# Side chains at the interface: a minibinder against ArsD

Our target was ArsD, the arsenical resistance operon trans-acting repressor from Rubinisphaera.

Target sequence: MRVEIFDRPLCCETGVCGPDIDPVLPQFASDVDWLKSQGIEVARYNLAHQPMEFANVRPVQQRLQDGGAEVLPIVLIEGDVVSEGYYPTRQALADWAGLDYEPSVTHEPLSSLPLLSDDDTDGPCCSTGGCC

Starting binder: SMDKRLDRLLKKTDDPKIRVFIIIFRILRREGAKEGIKRLKEYVKEYRKETEDPEVVELLIELIEEDLRNN

Folding the sequences together gives this model.
């Protein structure tokens, strides 16, 4: 199973880029890491880093033409759009991926991971202490 | 303004890939993503050989280069 995430042009995927931290971004990065830990192939694309992918993937191309920036982020599962314009919850991602996720069970504390993840896809500006 | 020039360029083509390049450029400009704009320019240059509207692609390249010079 392949999940593709077409994200806004963020300087880093965790969103920790100065004083205006949107807490949904570190949470979503953790949720993506959880998907990867379940054996899901996940690709994240950032409009500032991989603009060609946004132009080449037909459902993404079409939605950007119709709605502009407001359609990002876009999430695809097996090439089909499952969400646009918001970051899905871990439960939603699990449901779409056909995974069992028990949010009432505390296997690990929420946001127990530091904002520096070993498996982050990009983030030299976040990992070195320099942000965009 | 650049936004008005981009709107006029959008009216000159029905090529969906050129149209999305223009939209991406507008987004990257607003976010100050200068390196993303440089990457976009290279992809737009590659596409001019494939499009039915190479004149529109050339105009877009000129606008991108102007933006990069002024920032």
């Amino acid at each position: 199973m392949r999940v593709e995430i077409f994200d806004r042009p963020l300087c880093c995927e965790t969103g920790v880029c100065g004083p205006d931290i949107d807490p949904v971004l570190p949470q979503f990065a953790s949720d993506v890491d959880w998907l990867k830990s379940q054996g899901i192939e996940v690709a994240r694309y950032n409009l500032a880093h991989q603009p060609m992918e946004f132009a080449n993937v037909r459902p993404v191309q079409q939605r950007l033409q119709d709605g502009g920036a407001e359609v990002l982020p876009i999430v695809l599962i097996e090439g089909d759009v499952v969400s646009e314009g918001y970051y899905p919850t871990r439960q939603a991602l699990a449901d779409w991926a056909g995974l069992d996720y028990e949010p009432s069970v505390t296997h690990e504390p929420l946001s127990s991971l530091p904002l520096l993840s070993d498996d982050d896809t990009d983030g030299p500006c976040c990992s070195t202490g320099g942000c965009c | 303004s650049m936004d008005k020039r981009l709107d006029r360029l959008l009216k000159k083509t029905d090529d969906p890939k050129i149209r999305v390049f223009i939209i991406i450029f507008r987004i990257l400009r607003r976010e100050g993503a200068k390196e993303g704009i440089k990457r976009l320019k290279e992809y737009v240059k590659e596409y001019r050989k494939e499009t039915e509207d190479p004149e529109v692609v050339e105009l877009l390249i000129e606008l991108i280069e102007e933006d990069l010079r002024n920032n």

Every structure and binding outcome here was computed, with no affinity measurements behind it.

## Round 1: L28→E and E35→V

We began with the binder replacements L28→E and E35→V. L28 rested against the target's P9, L47 and A48, while E35 had no lasting contact. After the change, predicted affinity was lower than for the starting design, which remained our reference, the best design so far.

E28 only grazed the target's L47, A48 and P51, and V35 only grazed A48. Trading leucine for a charged group probably spoiled a nonpolar contact.

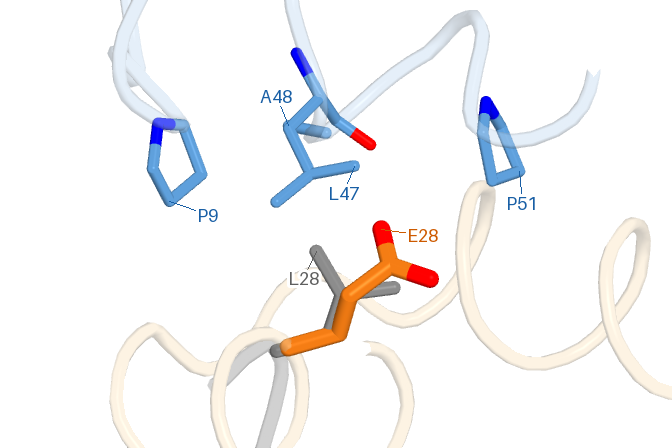
Binder L28→E beside target P9, L47, A48 and P51, with the old side chain gray, the new one orange and target residues blue. In every panel, a dashed line is a polar contact in that particular model; only those that persist from model to model count as bonds in the text.

## Round 2: R39→E and Y43→E

Next came R39→E and Y43→E, on the binder's third helix. R39 hydrogen-bonded to the backbone of target A48 and leaned on H49, and Y43 covered target P51 and M52. Introduced together, the glutamates were a setback for predicted binding.

E39 met target P51 in place of its old partners, and E43 kept only M52. Glutamate cannot donate arginine's hydrogen bond or supply tyrosine's broad face, and either loss could have mattered.

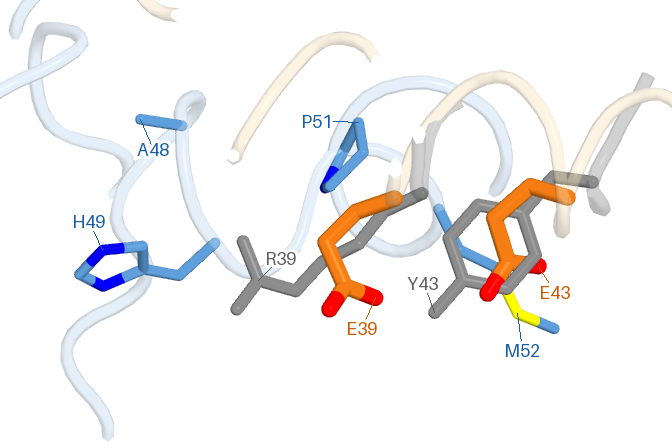
Binder R39→E and Y43→E with target A48, H49, P51 and M52.

## Round 3: I23→A and Y43→W

This round paired I23→A with Y43→W. On the binder's second helix, I23 lay against target L64 and Q65, while Y43 lay against target P51 and M52. This form was predicted to grip less tightly than the reference.

A23 scarcely reached its partners, whereas W43 kept its own and added target Q50. Perhaps the larger ring could not make up for the space alanine left.

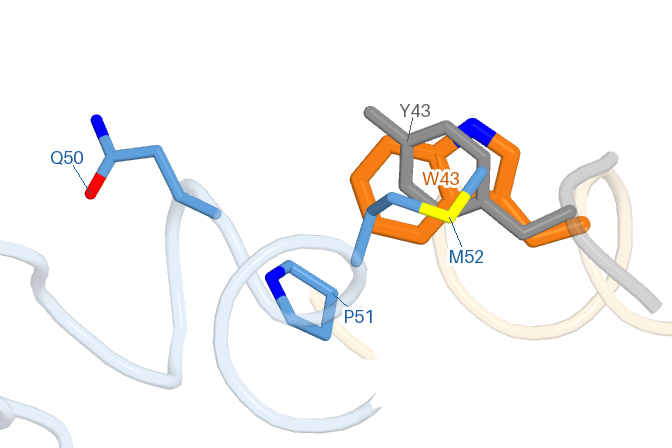
Binder Y43→W with target Q50, P51 and M52.

## Round 4: I23→F and A33→V

Here the replacements were I23→F, facing target L64 and Q65, and A33→V, at a loop residue that just brushed target A48. With both, the binder's predicted standing fell far below the reference.

V33 settled against A48, but F23 held only Q65. Elsewhere, binder V20 lost target L64, and binder I27 and L28 lost target P9. Such scattered losses suggested that added bulk had shifted the second helix.

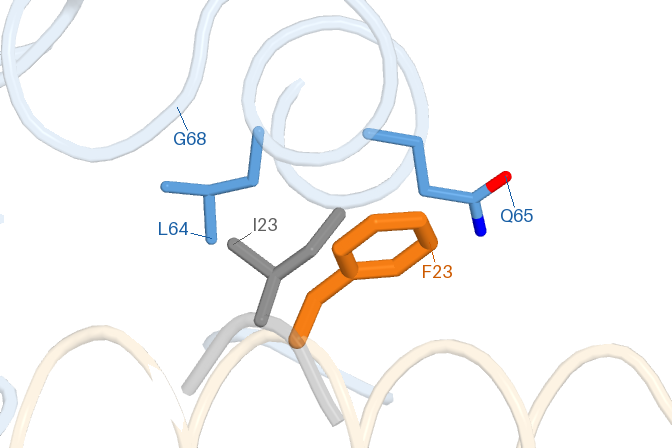
Binder I23→F with target L64, Q65 and G68.

## Round 5: R19→V and R39→K

Then two binder arginines changed, R19→V and R39→K. R19 skimmed target Q65, and R39 engaged target H49 and the A48 backbone. The computed verdict was weaker binding than the reference.

V19 made fuller contact with Q65. K39 stayed against H49 but lacked the hydrogen bond. So positive charge alone seemed insufficient at 39, where arginine's longer reach may have counted, though V19 could share the blame.

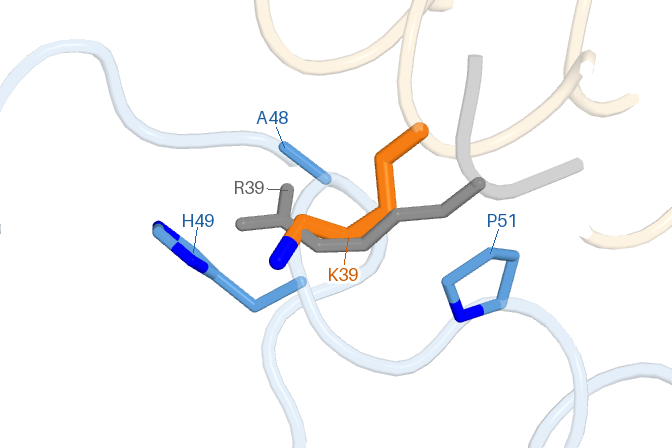
Binder R39→K with target A48, H49 and P51.

## Round 6: I23→R and E31→R

The replacements I23→R and E31→R altered residues touching the target's L64 and Q65 and its P9, respectively. After them, modelled affinity was lower than the reference's.

R31 still touched P9, although binder L28 no longer did. R23 hydrogen-bonded to the Q65 backbone but gave up isoleucine's packing, and binder G36 gained a backbone hydrogen bond with target A48. The new bonds apparently did not repay the lost nonpolar contact.

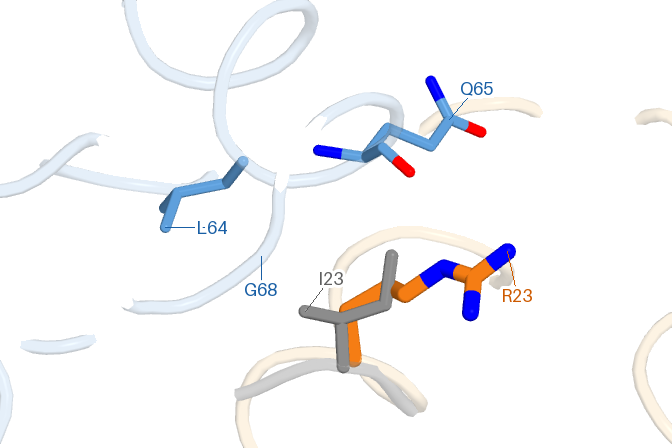
Binder I23→R with target L64, Q65 and G68.

## Round 7: P16→I and I23→R

I23→R returned, now alongside P16→I. Binder P16 lightly touched target Q61 and Q65, near the patch where I23 met L64 and Q65. Introduced into the reference, this pair set predicted binding back.

I16 rested on Q61, and R23 both contacted Q65 and bonded to its backbone. But notice target L64: it lost contact with binder positions 20 and 23. Uncovering that leucine was a plausible cost.

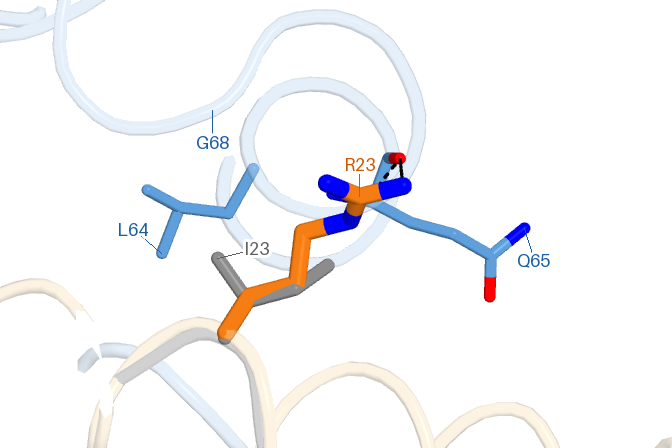
Binder I23→R near target L64, Q65 and G68.

## Round 8: I24→E and L40→W

We moved on to I24→E and L40→W. Binder I24 sat against target L47, and L40 was only just in reach of target P51. The resulting form was expected to hold the target less tightly than the reference.

E24 touched both L47 and P51, and W40 pressed on P51, while binder R39 lost target H49. Partly burying a carboxylate beside nonpolar residues was probably costly, and tryptophan may have crowded its neighbor.

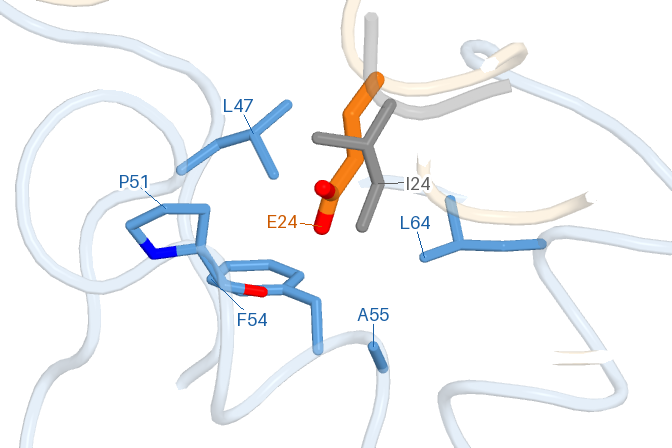
Binder I24→E with target L47, P51, F54, A55 and L64.

## Round 9: I23→L and Y43→M

Next were I23→L, opposite target L64 and Q65, and Y43→M, opposite target P51 and M52. With these, the binder ranked below the reference in predicted binding.

M43 kept tyrosine's partners. L23 kept L64 but exchanged Q65 for target G68, and binder L28 slipped off target P9, even as binder I24 gained target A55. Both newcomers were hydrophobic, so shape seemed to matter as well as oiliness.

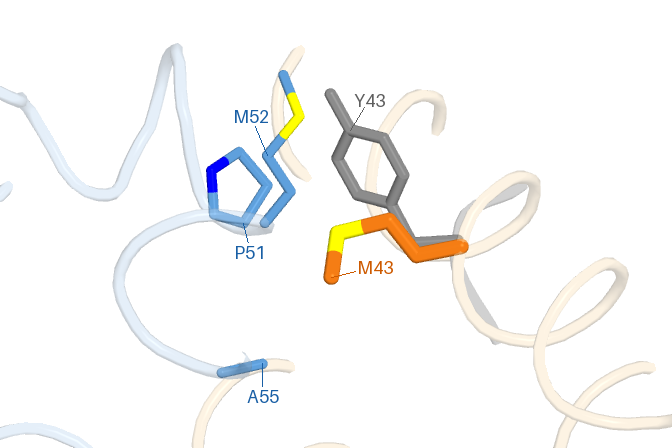
Binder Y43→M with target P51, M52 and A55.

## Round 10: P16→H and V20→Q

This round combined P16→H with V20→Q. P16 grazed target Q61 and Q65, while V20 nestled among target A55, Q61 and L64. The prediction came back as weakened binding relative to the reference.

The H16 backbone hydrogen-bonded to Q61. Q20 kept valine's partners and bonded to the backbone of target F54, but binder I27 lost target P9. Stripping water from an amide may have cost more than the new bonds returned.

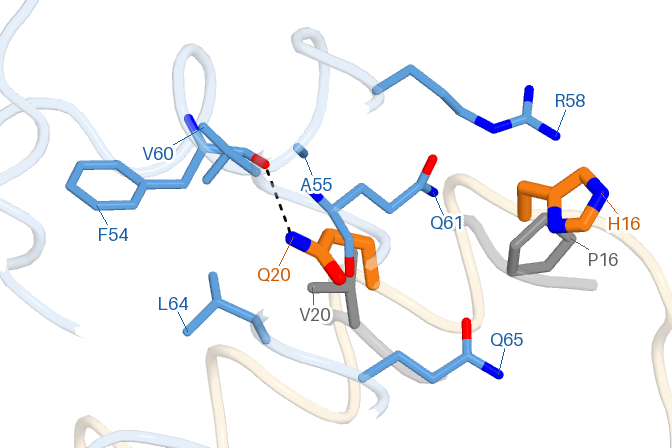
Binder V20→Q and P16→H with target F54, A55, R58, V60, Q61, L64 and Q65.

## Round 11: K17→M and I23→Q

Then came K17→M and I23→Q. K17 hydrogen-bonded to target N56, and I23 lay against target L64 and Q65. After these replacements, predicted affinity was higher, and both were carried forward in a new reference.

M17 traded the hydrogen bond for contact with target A55. Q23 kept L64 and Q65, added target G68 and bonded to the Q65 backbone. Unlike arginine, glutamine made that bond without abandoning L64. That was a plausible advantage, though we could not separate it from methionine's contribution.

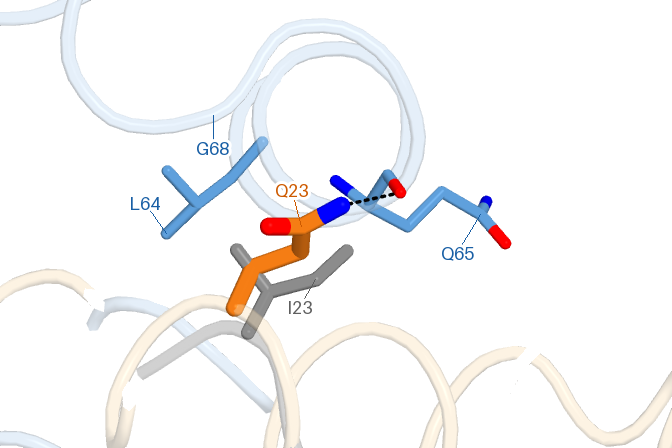
Binder I23→Q with target L64, Q65 and G68.

## Round 12: P16→R and I24→D

The new reference received P16→R and I24→D. In it, P16 still brushed target Q61 and Q65, and I24 touched target L47 and L64. Introduced here, the pair was a large setback for predicted binding.

R16 lay along Q61 and Q65, while D24 retained only L47. As with glutamate earlier, the likely trouble was a negative charge at 24 facing leucines, which offer it no compensation for lost water.

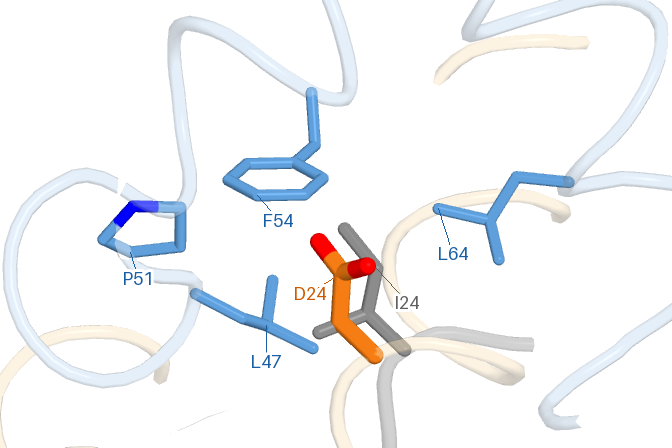
Binder I24→D with target L47, P51, F54 and L64.

## Round 13: P16→G and R19→T

Next we had P16→G and R19→T. P16 made glancing contact with target Q61 and Q65, and in this reference R19 formed a salt bridge with target D66. This form was modelled as gripping far less tightly.

T19 touched Q65 but could not replace the salt bridge, and G16 hardly met Q65. Binder M17 and V20 also lost target A55 and L64, respectively. Beyond the missing charge pair, flexible glycine may have loosened the start of the helix.

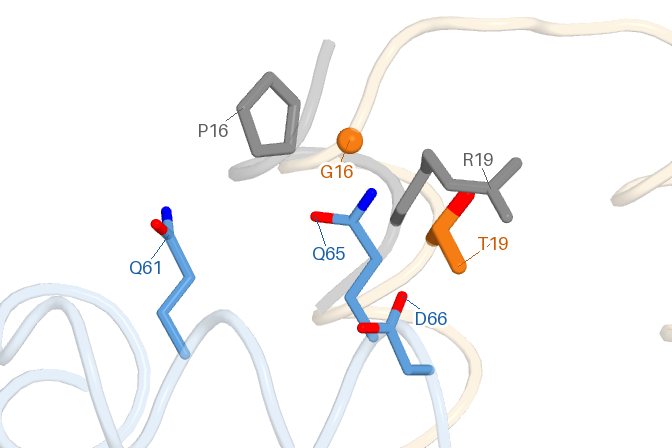
Binder R19→T and P16→G with target Q61, Q65 and D66.

## Round 14: Q23→R and Y43→M

Here Q23→R accompanied Y43→M. Q23 touched target L64, Q65 and G68 and bonded to the Q65 backbone, while Y43 covered target P51 and M52. With both replacements, the binder was predicted to rank below the reference.

M43 held the same partners, but R23 preserved only the hydrogen bond. Binder F21 lost target M52, binder L28 lost target P9, and hydrogen bonds around target A48 rearranged. Again, lost packing seemed the likeliest explanation.

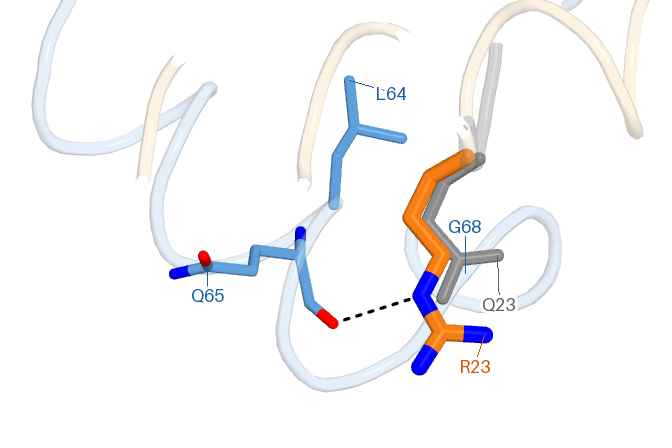
Binder Q23→R with target L64, Q65 and G68.

## Round 15: R19→M and Q23→R

This time Q23→R came with R19→M. R19 paired with target D66, next to where Q23 met target L64, Q65 and G68. The computed call was much weaker binding than the reference.

M19 rested on Q65 without a salt bridge, R23 kept just the Q65 backbone bond, and binder L28 lost target P9. The steeper drop than in round 14 hinted that the D66 pairing mattered, although those designs also differed at 43.

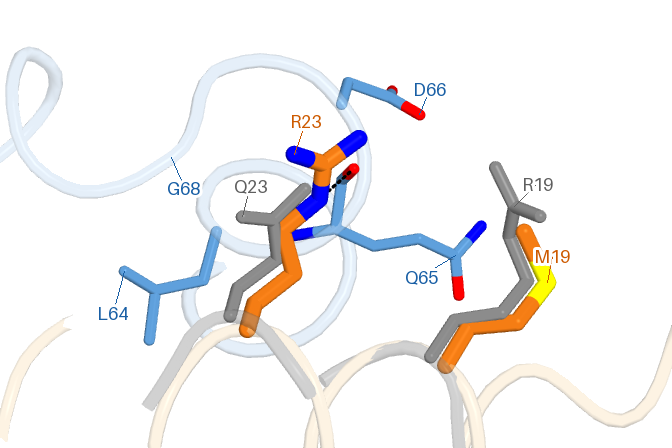
Binder Q23→R and R19→M with target L64, Q65, D66 and G68.

## Round 16: D15→E and K34→L

The replacements D15→E, in a binder loop, and K34→L, on the third helix, involved residues with no persistent target contact. After them, predicted affinity was about the same, and the reference was kept.

Neither new side chain engaged the target, which probably explained the tie. Binder P16 gained contact with target Q61, to no evident benefit.

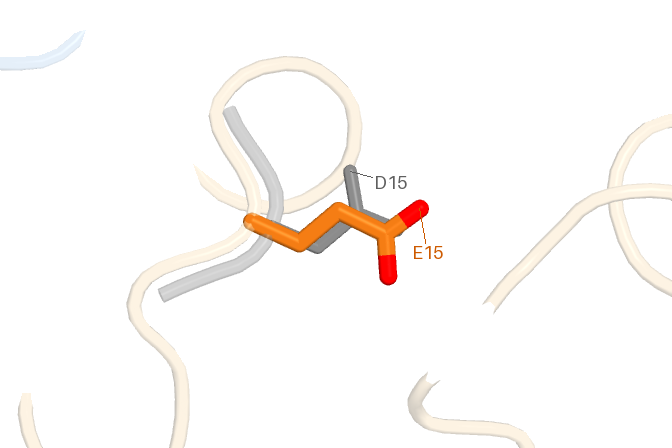
Binder D15→E, with no target residue close enough to be drawn.

## Round 17: L10→K and A33→E

Then came L10→K and A33→E. L10, on the binder's first helix, had no stable target contact, and A33 just brushed target A48. Introduced into the reference, the pair improved predicted binding, and both were kept.

K10 formed a salt bridge with target D66 and hydrogen-bonded to the Q65 backbone, while E33 lay against target P9 and A48. Binder Q23 now bonded to the backbone of target G67, and binder I27 gained target G68. The pair plausibly secured opposite ends of the interface, though neither was tested alone.

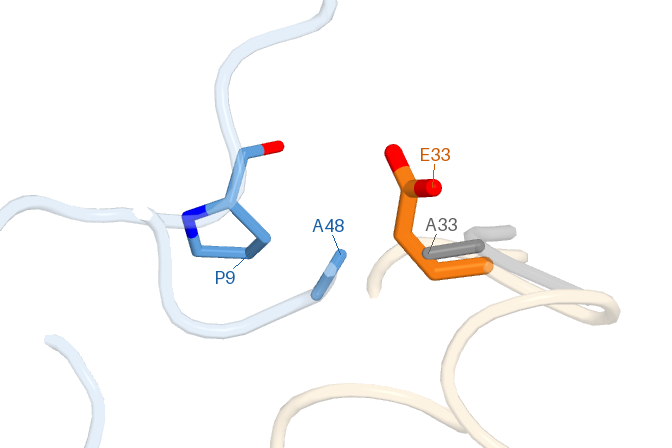
Binder A33→E with target P9 and A48.

## What ArsD wanted from a binder

The best design came from round 17. It carried L10→K, K17→M, I23→Q and A33→E, and its predicted binding was far better than the start's, with a confidently modelled interface.

Final binder: SMDKRLDRLKKKTDDPMIRVFIQIFRILRREGEKEGIKRLKEYVKEYRKETEDPEVVELLIELIEEDLRNN

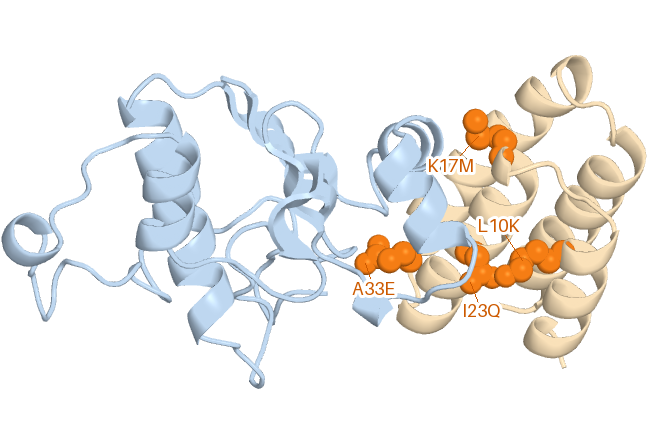
The whole final complex, with the target pale blue, the binder pale orange and side chains that differ from the start as orange spheres.

So what should we take home? Replacements always came in pairs, which made each lesson about a single position an inference. The predictions favored a hydrophobic face on the binder's second helix: V20 against target A55, Q61 and L64, and I24, I27 and L28 around target L47, with the latter two reaching P9. Binder M17 and F21 extended that face to target A55 and M52.

Around it, they favored polar side chains with specific partners. Binder K10 and R19 offered positive charge to target D66, and Q23 bonded to target backbone while still covering L64 and Q65. Binder R39 bonded to the target's A48 backbone, Y43 laid its ring on target P51 and M52, and E31 and E33 flanked target P9.

They disfavored designs with acids at binder positions 24 or 28, glutamine at 20, or alanine, leucine, phenylalanine or arginine at 23, along with those that gave up R19, R39 or Y43. Above all, the predictions favored adding polar contacts while keeping the target's P9, L47 and L64 snugly covered.